The target is ribonuclease VapC from Gammaproteobacteria, a member of a family of toxins found in bacterial toxin-antitoxin systems. The site spans helices, strands and loops, with hydrophobic side chains flanked by charged ones.

Target sequence: MTGFMLDTDISSYIIRRRPAALAEKFQKHADSLCVSVMTAAELRFGAEKAGRPQLVELVEGFLERLAILDWTDGVCAHYARIRSALEQAGKPIGNMDLLIAAHAVSQRMTLVTNNLRHFAHVPGLKSEVWS

Starting nanobody (VHH) sequence: QVQLVESGGGLVQAGGSLRLSCAASGRTFGIGLMAWFRQAPGKEREFVAAVYRRGSTHYADSVKGRFTISRDNAKNTVFLQMNSLKPEDTAVYYCAAGNALLTDDPRAAAYYWGQGTQVTVSS

A model of the two together, with the target as the first chain:
């Protein structure tokens, strides 16, 4: 079973802009969208940092409408392998991006992102731009 | 990829109650919204009630206080408890499912539809 995991940046973009251009993609894949719990944590942190109650409401409304997948023990081996490969290649990525990428790989999800360059060297990761 | 089957419709006298059920099957993993709509003869399909994945609810003004929507995520089932029924509640009731990531409008967010169940309220 294949699904689409939204990364943090595209999730934030959806929350802030509600881009009409994505409507067909969201309709086509209406039964298949999720986020990692790590993305949920990052979105909540961003709203907390901004100190804006309206943004908190928007983040929680977004998260209420889709599956939030737990980062479990089963992801750890994927994380370790991916991190090792990226460091060996001299192409490290940010810690949270790494956790999210490993999560998508472990669940056989396609990662939806507007920043393919961040994830280009992640072994085993399928990624797409939807903007 | 998602199939919805309604049940629980029937004939009831004004002031009575009915409980509709909708069972979802197939790829229910990403469904973020389940809703009820209704269509009376000669009218457009209208929104009745919605429940989001985590339990928040929304109701049309015409049914607030009389109808209650609820969701059993373990069984992928949504319910509509209809109390204090009036003849104007007579319609085919449709279960719908989708997501609401880009819109707050339940009609625009509903991508999968059931076949409908008839509710008839006699005076």

Numbering runs sequentially along each chain and follows no antibody scheme. The structures here are computed, so every effect on binding is a prediction and not a measurement.

At the start, the binder's CDR1 lies against target Asp31 to Cys34, CDR2 against target Glu64 to Ala67, and CDR3 against target Arg18, Phe26 and Arg65. Each candidate is made from, and compared with, the template, meaning the best design so far.

The first candidate mutates binder Arg27 to Lys and Asn99 to Ser. Arg27 touches target Asp31 and hydrogen-bonds to Ser32 and the Thr2 backbone, while Asn99 bonds to the backbone of target Phe26. The predicted effect is negative. Lys27 keeps the bond to target Thr2 but only rests against Ser32, and Ser99 touches target Ala30 instead of bonding to Phe26. The lost hydrogen bonds may matter, though neither mutation can be blamed alone.

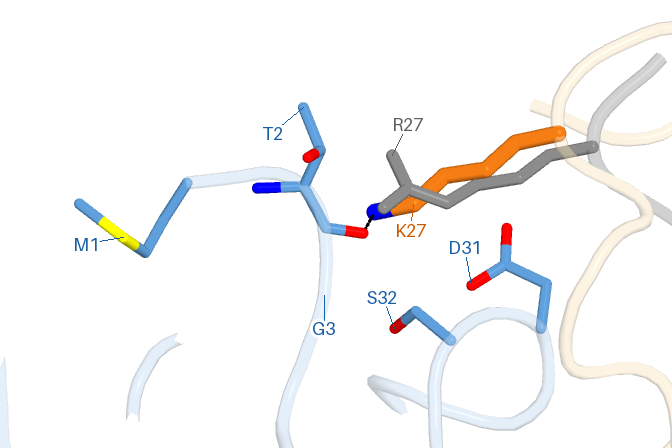
Binder Arg27 (gray, the old side chain) to Lys (orange, the new one), with target residues in blue, including Thr2, Asp31 and Ser32. These views use one predicted model apiece and draw its polar contacts as dashes; only those that persist from model to model count as bonds in the text.

Next, binder Ser56 goes to Ala and Leu101 to Ile. Ser56 hydrogen-bonds to target Glu64, and Leu101 sits among target Phe26, Phe62, Arg65 and Leu66. This candidate is expected to be a weaker binder. Ala56 bonds to target Glu64 only through its backbone, and Ile101 trades target Arg65 for Leu33. Branching closer to the backbone may suit this hydrophobic patch less well.

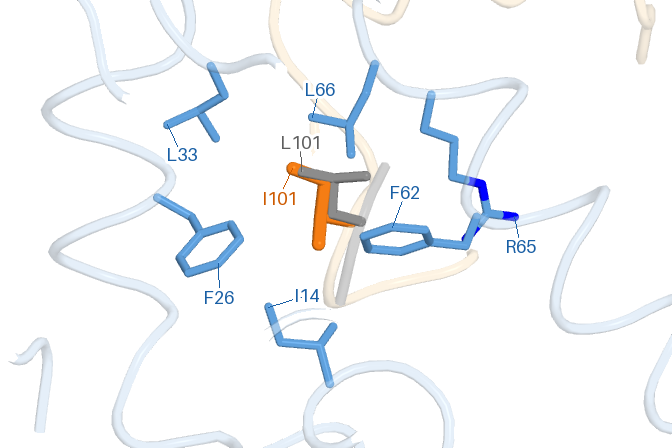
Binder Leu101 to Ile, with target Phe26, Leu33, Phe62, Arg65 and Leu66.

Another candidate changes binder Arg53 to His and Leu102 to Arg. Arg53 lies on target Leu66 and Ala67, and Leu102 on target Arg18, Leu22, Ala23 and Phe26. The result is a large predicted loss. The model cannot place the binder reliably, so new contacts are unknown. Plausibly, a positive charge is unwelcome on a hydrophobic surface beside target Arg18.

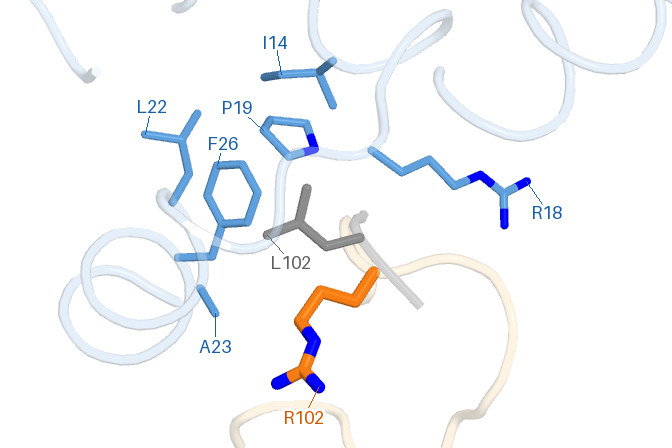
Binder Leu102 to Arg, with target Arg18, Leu22, Ala23 and Phe26.

Binder Asn99 to Met with Leu102 to Pro alters the residue bonded to the target's Phe26 backbone and one that leans on the same Phe26. By the model, this candidate is far less likely to bind. No dependable arrangement of the complex emerges. Proline restricts the backbone and has less reach than leucine, so it may distort CDR3, although methionine could contribute.

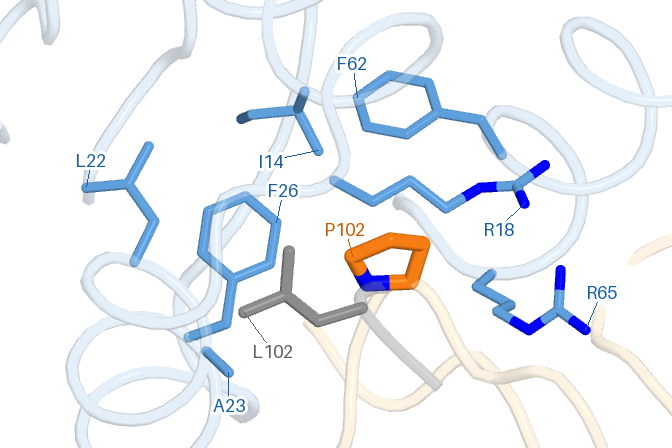
Binder Leu102 to Pro, near target Arg18, Leu22, Phe26 and Arg65.

Binder Ile31, which touches target Asp31, is mutated to Phe, and binder Tyr111, which touches target Gln27 and Ala30, to Glu. The predicted effect is neutral, and the template stays. Phe31 reaches target Ala30 as well as Asp31, while Glu111 keeps only target Gln27. CDR1 loses hydrogen bonds to the target backbone as small contacts form elsewhere, so gains and losses may cancel.

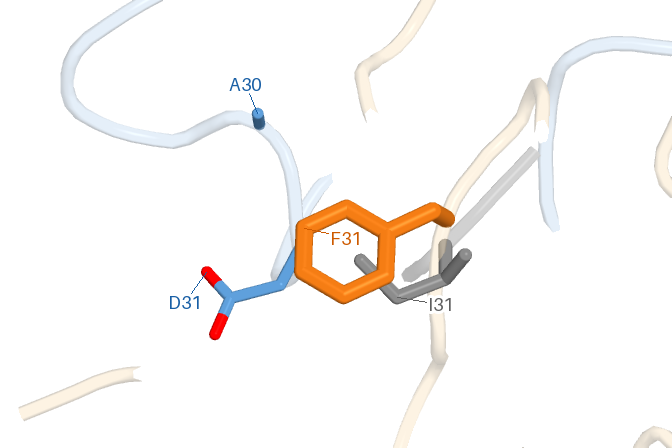
Binder Ile31 to Phe, beside target Ala30 and Asp31.

The next pair is binder Ser56 to Lys and Arg107 to Glu. Ser56 bonds to target Glu64, whereas Arg107 has no lasting contact with the target. The modelled interface holds about level, and neither mutation is kept. Lys56 lies against target Glu64 and bonds to it through the backbone. No salt bridge appears, which may be why the opposite charge brings no benefit.

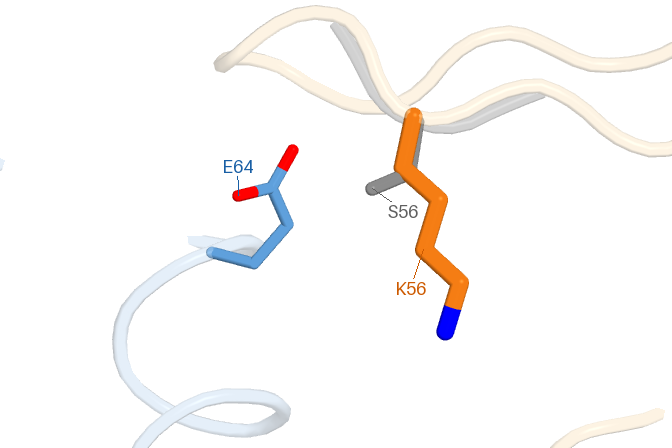
Binder Ser56 to Lys, beside target Glu64.

Binder Leu101 to Phe is combined with Tyr112 to Lys. Leu101 occupies the patch around target Phe26 and Phe62, and Tyr112 touches and hydrogen-bonds to target Asp31. The modelled interface deteriorates sharply, leaving the binder's position uncertain. A rigid ring may be too bulky at position 101, but the loss of the tyrosine could also be responsible.

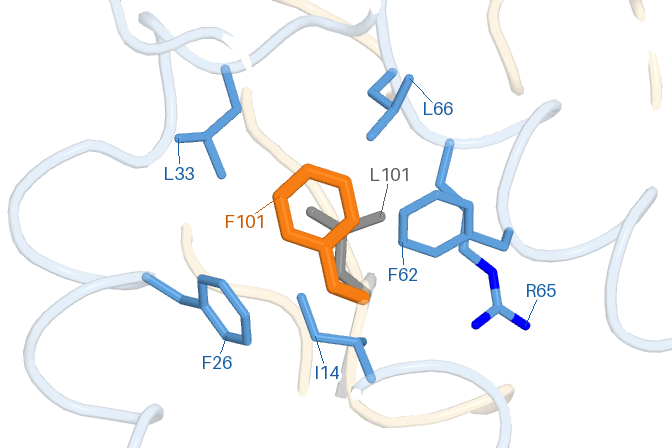
Binder Leu101 to Phe, among target Phe26, Leu33, Phe62 and Leu66.

Binder Arg53 to Lys and Leu102 to Phe replace the side chains resting on target Leu66 and Ala67 and on the target stretch from Arg18 to Phe26, respectively. A predicted loss follows. Lys53 gains a backbone bond to target Glu64 but leaves Leu66. Phe102 adds target Ile14 and Pro19, yet its neighbor Leu101 comes off target Phe26. The larger ring may win its contacts at that neighbor's expense.

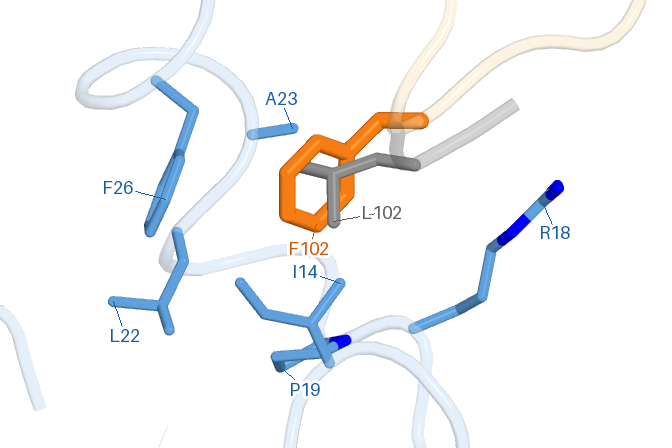
Binder Leu102 to Phe, with target Ile14, Arg18, Pro19 and Phe26.

In CDR2, binder Arg53 and Arg54 are both mutated to Leu. Arg53 covers target Leu66 and Ala67, while Arg54 touches target Glu64 and sits near the like charge of target Arg44. The model finds this candidate less likely to bind. Both leucines retain the packing partners and form backbone bonds to target Glu64. Elsewhere, binder Gly30 loses its bond to target Asp31 and binder Leu101 leaves target Leu66, which may outweigh any relief of charge repulsion.

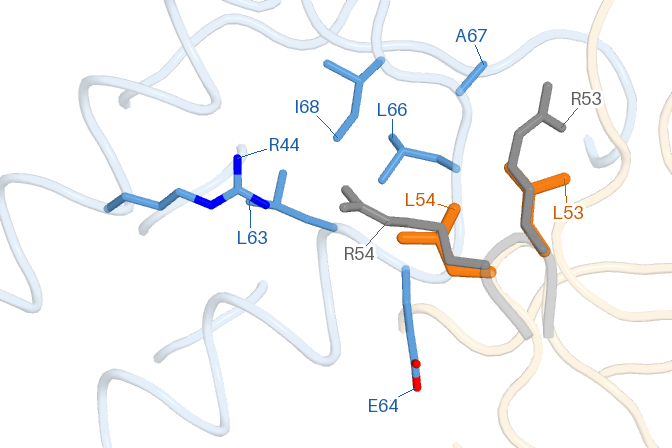
Binder Arg53 to Leu and Arg54 to Leu, with target Arg44, Glu64, Leu66 and Ala67.

Still on the starting template, binder Phe29 goes to Leu and Arg53 to Ile. Phe29 contacts target Ser32, Cys34, Ala67, Leu69 and Met109, and Arg53 contacts target Leu66 and Ala67. The modelled interface improves, and this candidate becomes the template. Leu29 gives up target Ala67 and Leu69, reaches Met1, and takes over the backbone bond to target Asp31 from binder Gly30. Ile53 adds target Arg65 to the earlier contacts. These compact hydrophobic side chains may seat the loops better, though their contributions cannot be separated.

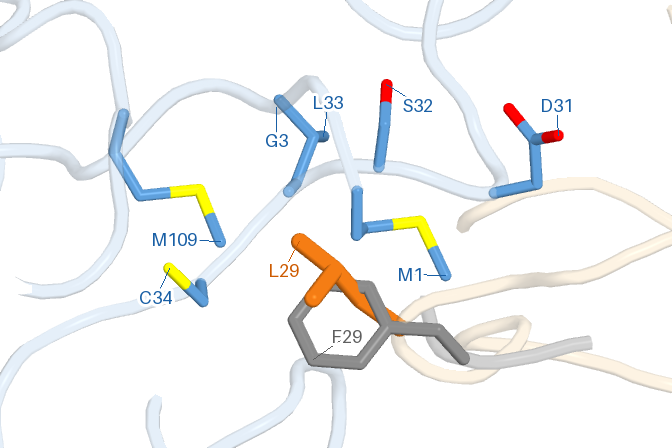
Binder Phe29 to Leu, with target Met1, Asp31, Ser32, Cys34 and Met109.

On the new template, binder Ile31 is mutated to Gly and Ile53 to Leu. Ile31 touches target Asp31, and Ile53 spans target Arg65, Leu66 and Ala67. The predicted effect is strongly negative. Gly31 only grazes the target, Leu53 keeps just target Ala67, and binder Leu29 loses target Met1. Reduced packing in both loops is a likely cause, perhaps compounded by the flexibility of glycine.

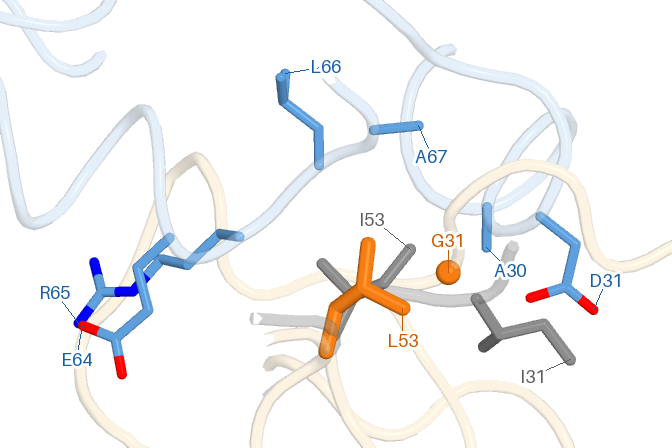
Binder Ile53 to Leu and Ile31 to Gly, with target Asp31, Arg65, Leu66 and Ala67.

Binder Tyr52 to Phe comes with Leu102 to Tyr. Tyr52 lies against target Glu64 and Arg65, and Leu102 now covers target Arg18, Pro19, Leu22, Ala23 and Phe26. A weaker binder is expected. Both new rings keep those partners, and Tyr102 adds a hydrogen bond to the target's Pro19 backbone. However, binder Asn99 leaves target Phe26 and binder Tyr112 loses a bond to target Lys28, suggesting that a ring at 102 shifts other parts of CDR3.

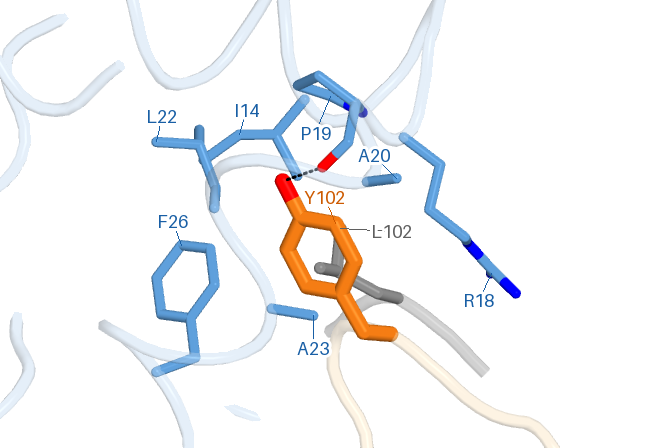
Binder Leu102 to Tyr, with target Arg18, Pro19, Leu22 and Phe26.

Another candidate takes binder Gly32 to Gln and Tyr111 to Gly. Gly32 only brushes target Ala30 and Arg65, while Tyr111 leans on target Gln27. The predicted loss is large, and the model settles on no trustworthy complex. There may be no room for glutamine at 32, and glycine at 111 may loosen CDR3.

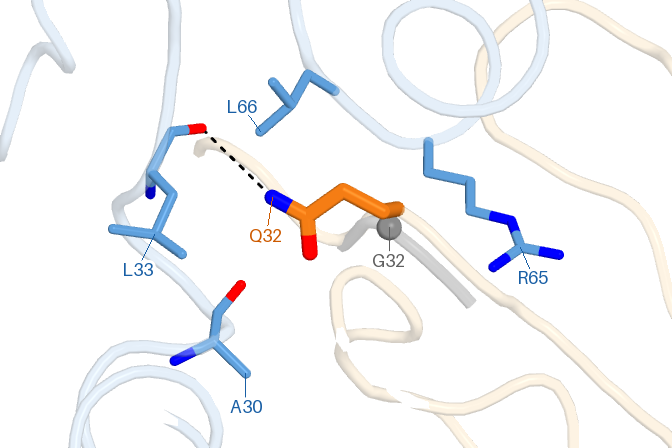
Binder Gly32 to Gln, near target Ala30, Leu33, Arg65 and Leu66.

Binder Arg54 to His is paired with Gly98 to Tyr. Arg54 touches target Glu64 and Ile68 and shares a backbone bond with the former, while Gly98 scarcely reaches target Ala30. This candidate is expected to be a much weaker binder. Its placement is too uncertain to read contacts from. One possibility is that a tyrosine crowds the base of CDR3.

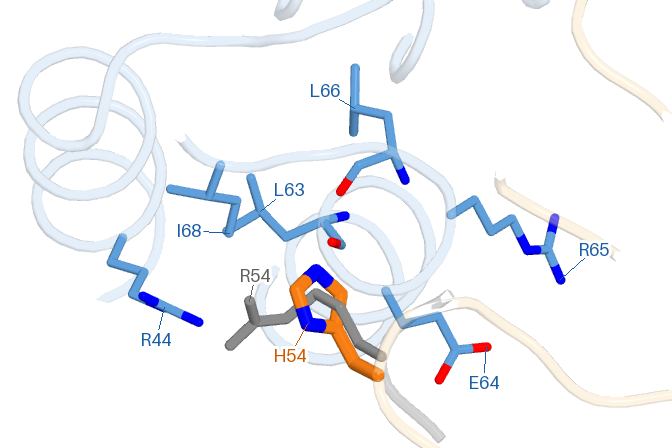
Binder Arg54 to His, overlaid on the template's pose, with target Arg44, Glu64 and Ile68.

Binder Ile31, against target Asp31, is mutated to Val, and binder Tyr52, against target Glu64 and Arg65, to Leu. The result is a predicted gain, and both mutations enter the template. Val31 and Leu52 touch the same target residues as their predecessors, so the contacts do not explain the difference.

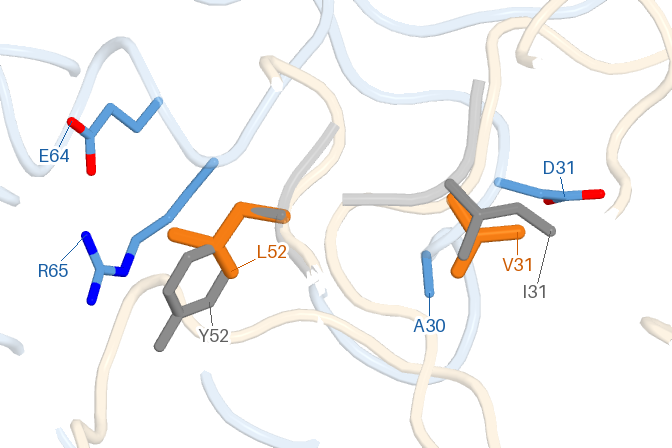
Binder Tyr52 to Leu and Ile31 to Val, with target Ala30, Asp31, Glu64 and Arg65.

Binder Leu52 then returns to Tyr, together with Asn99 to Ser. Leu52 touches target Glu64 and Arg65, while Asn99 touches target Phe26 and Ala30 and bonds through its backbone to target Gln27. By the model, this candidate is more likely to bind, and it becomes the template. Tyr52 keeps target Arg65, and Ser99 keeps target Phe26 and Gln27. Binder Ser56 gains a backbone bond to target Glu64, and binder Arg54 is no longer near target Arg44, though it loses a bond to target Leu63. This adjustment of CDR2 may help. Ser99 also appears in the first candidate's predicted loss, so its own effect is unresolved and may depend on context.

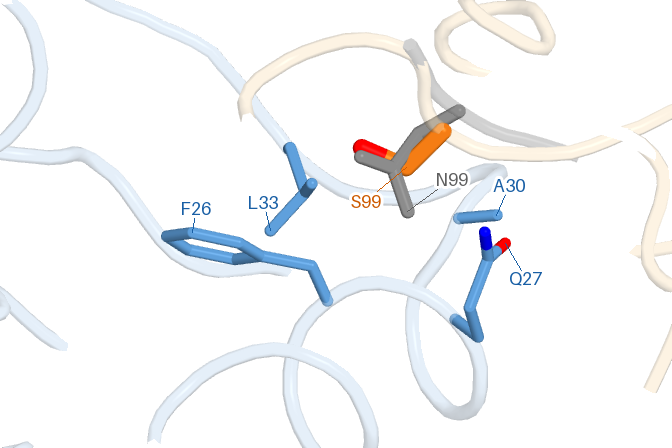
Binder Asn99 to Ser, with target Phe26, Gln27, Ala30 and Leu33.

That template is the best design overall and is predicted to be far more likely to bind than the starting nanobody. It carries Phe29 to Leu, Ile31 to Val, Arg53 to Ile and Asn99 to Ser.

Final sequence: QVQLVESGGGLVQAGGSLRLSCAASGRTLGVGLMAWFRQAPGKEREFVAAVYIRGSTHYADSVKGRFTISRDNAKNTVFLQMNSLKPEDTAVYYCAAGSALLTDDPRAAAYYWGQGTQVTVSS

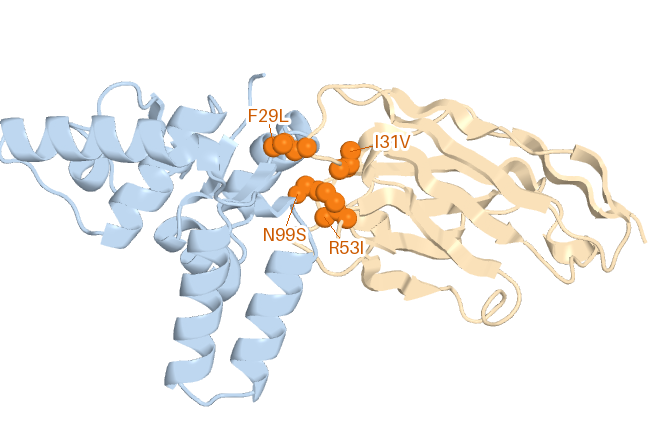
The whole final complex, with the target pale blue, the binder pale orange and side chains that differ from the start as orange spheres.

Against this target, the predictions favor medium-sized aliphatic side chains on the hydrophobic patches. Binder Leu101 sits on target Phe26, Phe62 and Leu66, and binder Leu102 on target Leu22, Ala23 and Phe26. Binder Leu29 covers target Cys34 and Met109, binder Ile53 lies along target Arg65 to Ala67, and binder Val31 meets target Ala30 and Asp31. Polar contacts surround them in the model: binder Asp104, never varied, forms salt bridges with target Arg18 and Arg65, binder Ser56 and the Arg54 backbone bond to target Glu64, and binder backbone groups bond to target Gln27 and Asp31.

Because the mutations come in pairs, what to avoid is an inference. The predictions disfavor candidates with rings at binder 101 or 102, isoleucine at 101, arginine or proline at 102, leucine at 53, glycine at 31 or 111, or large side chains in place of Gly32 and Gly98. They favor a fit that keeps neighboring residues seated over extra contacts from a single bigger side chain.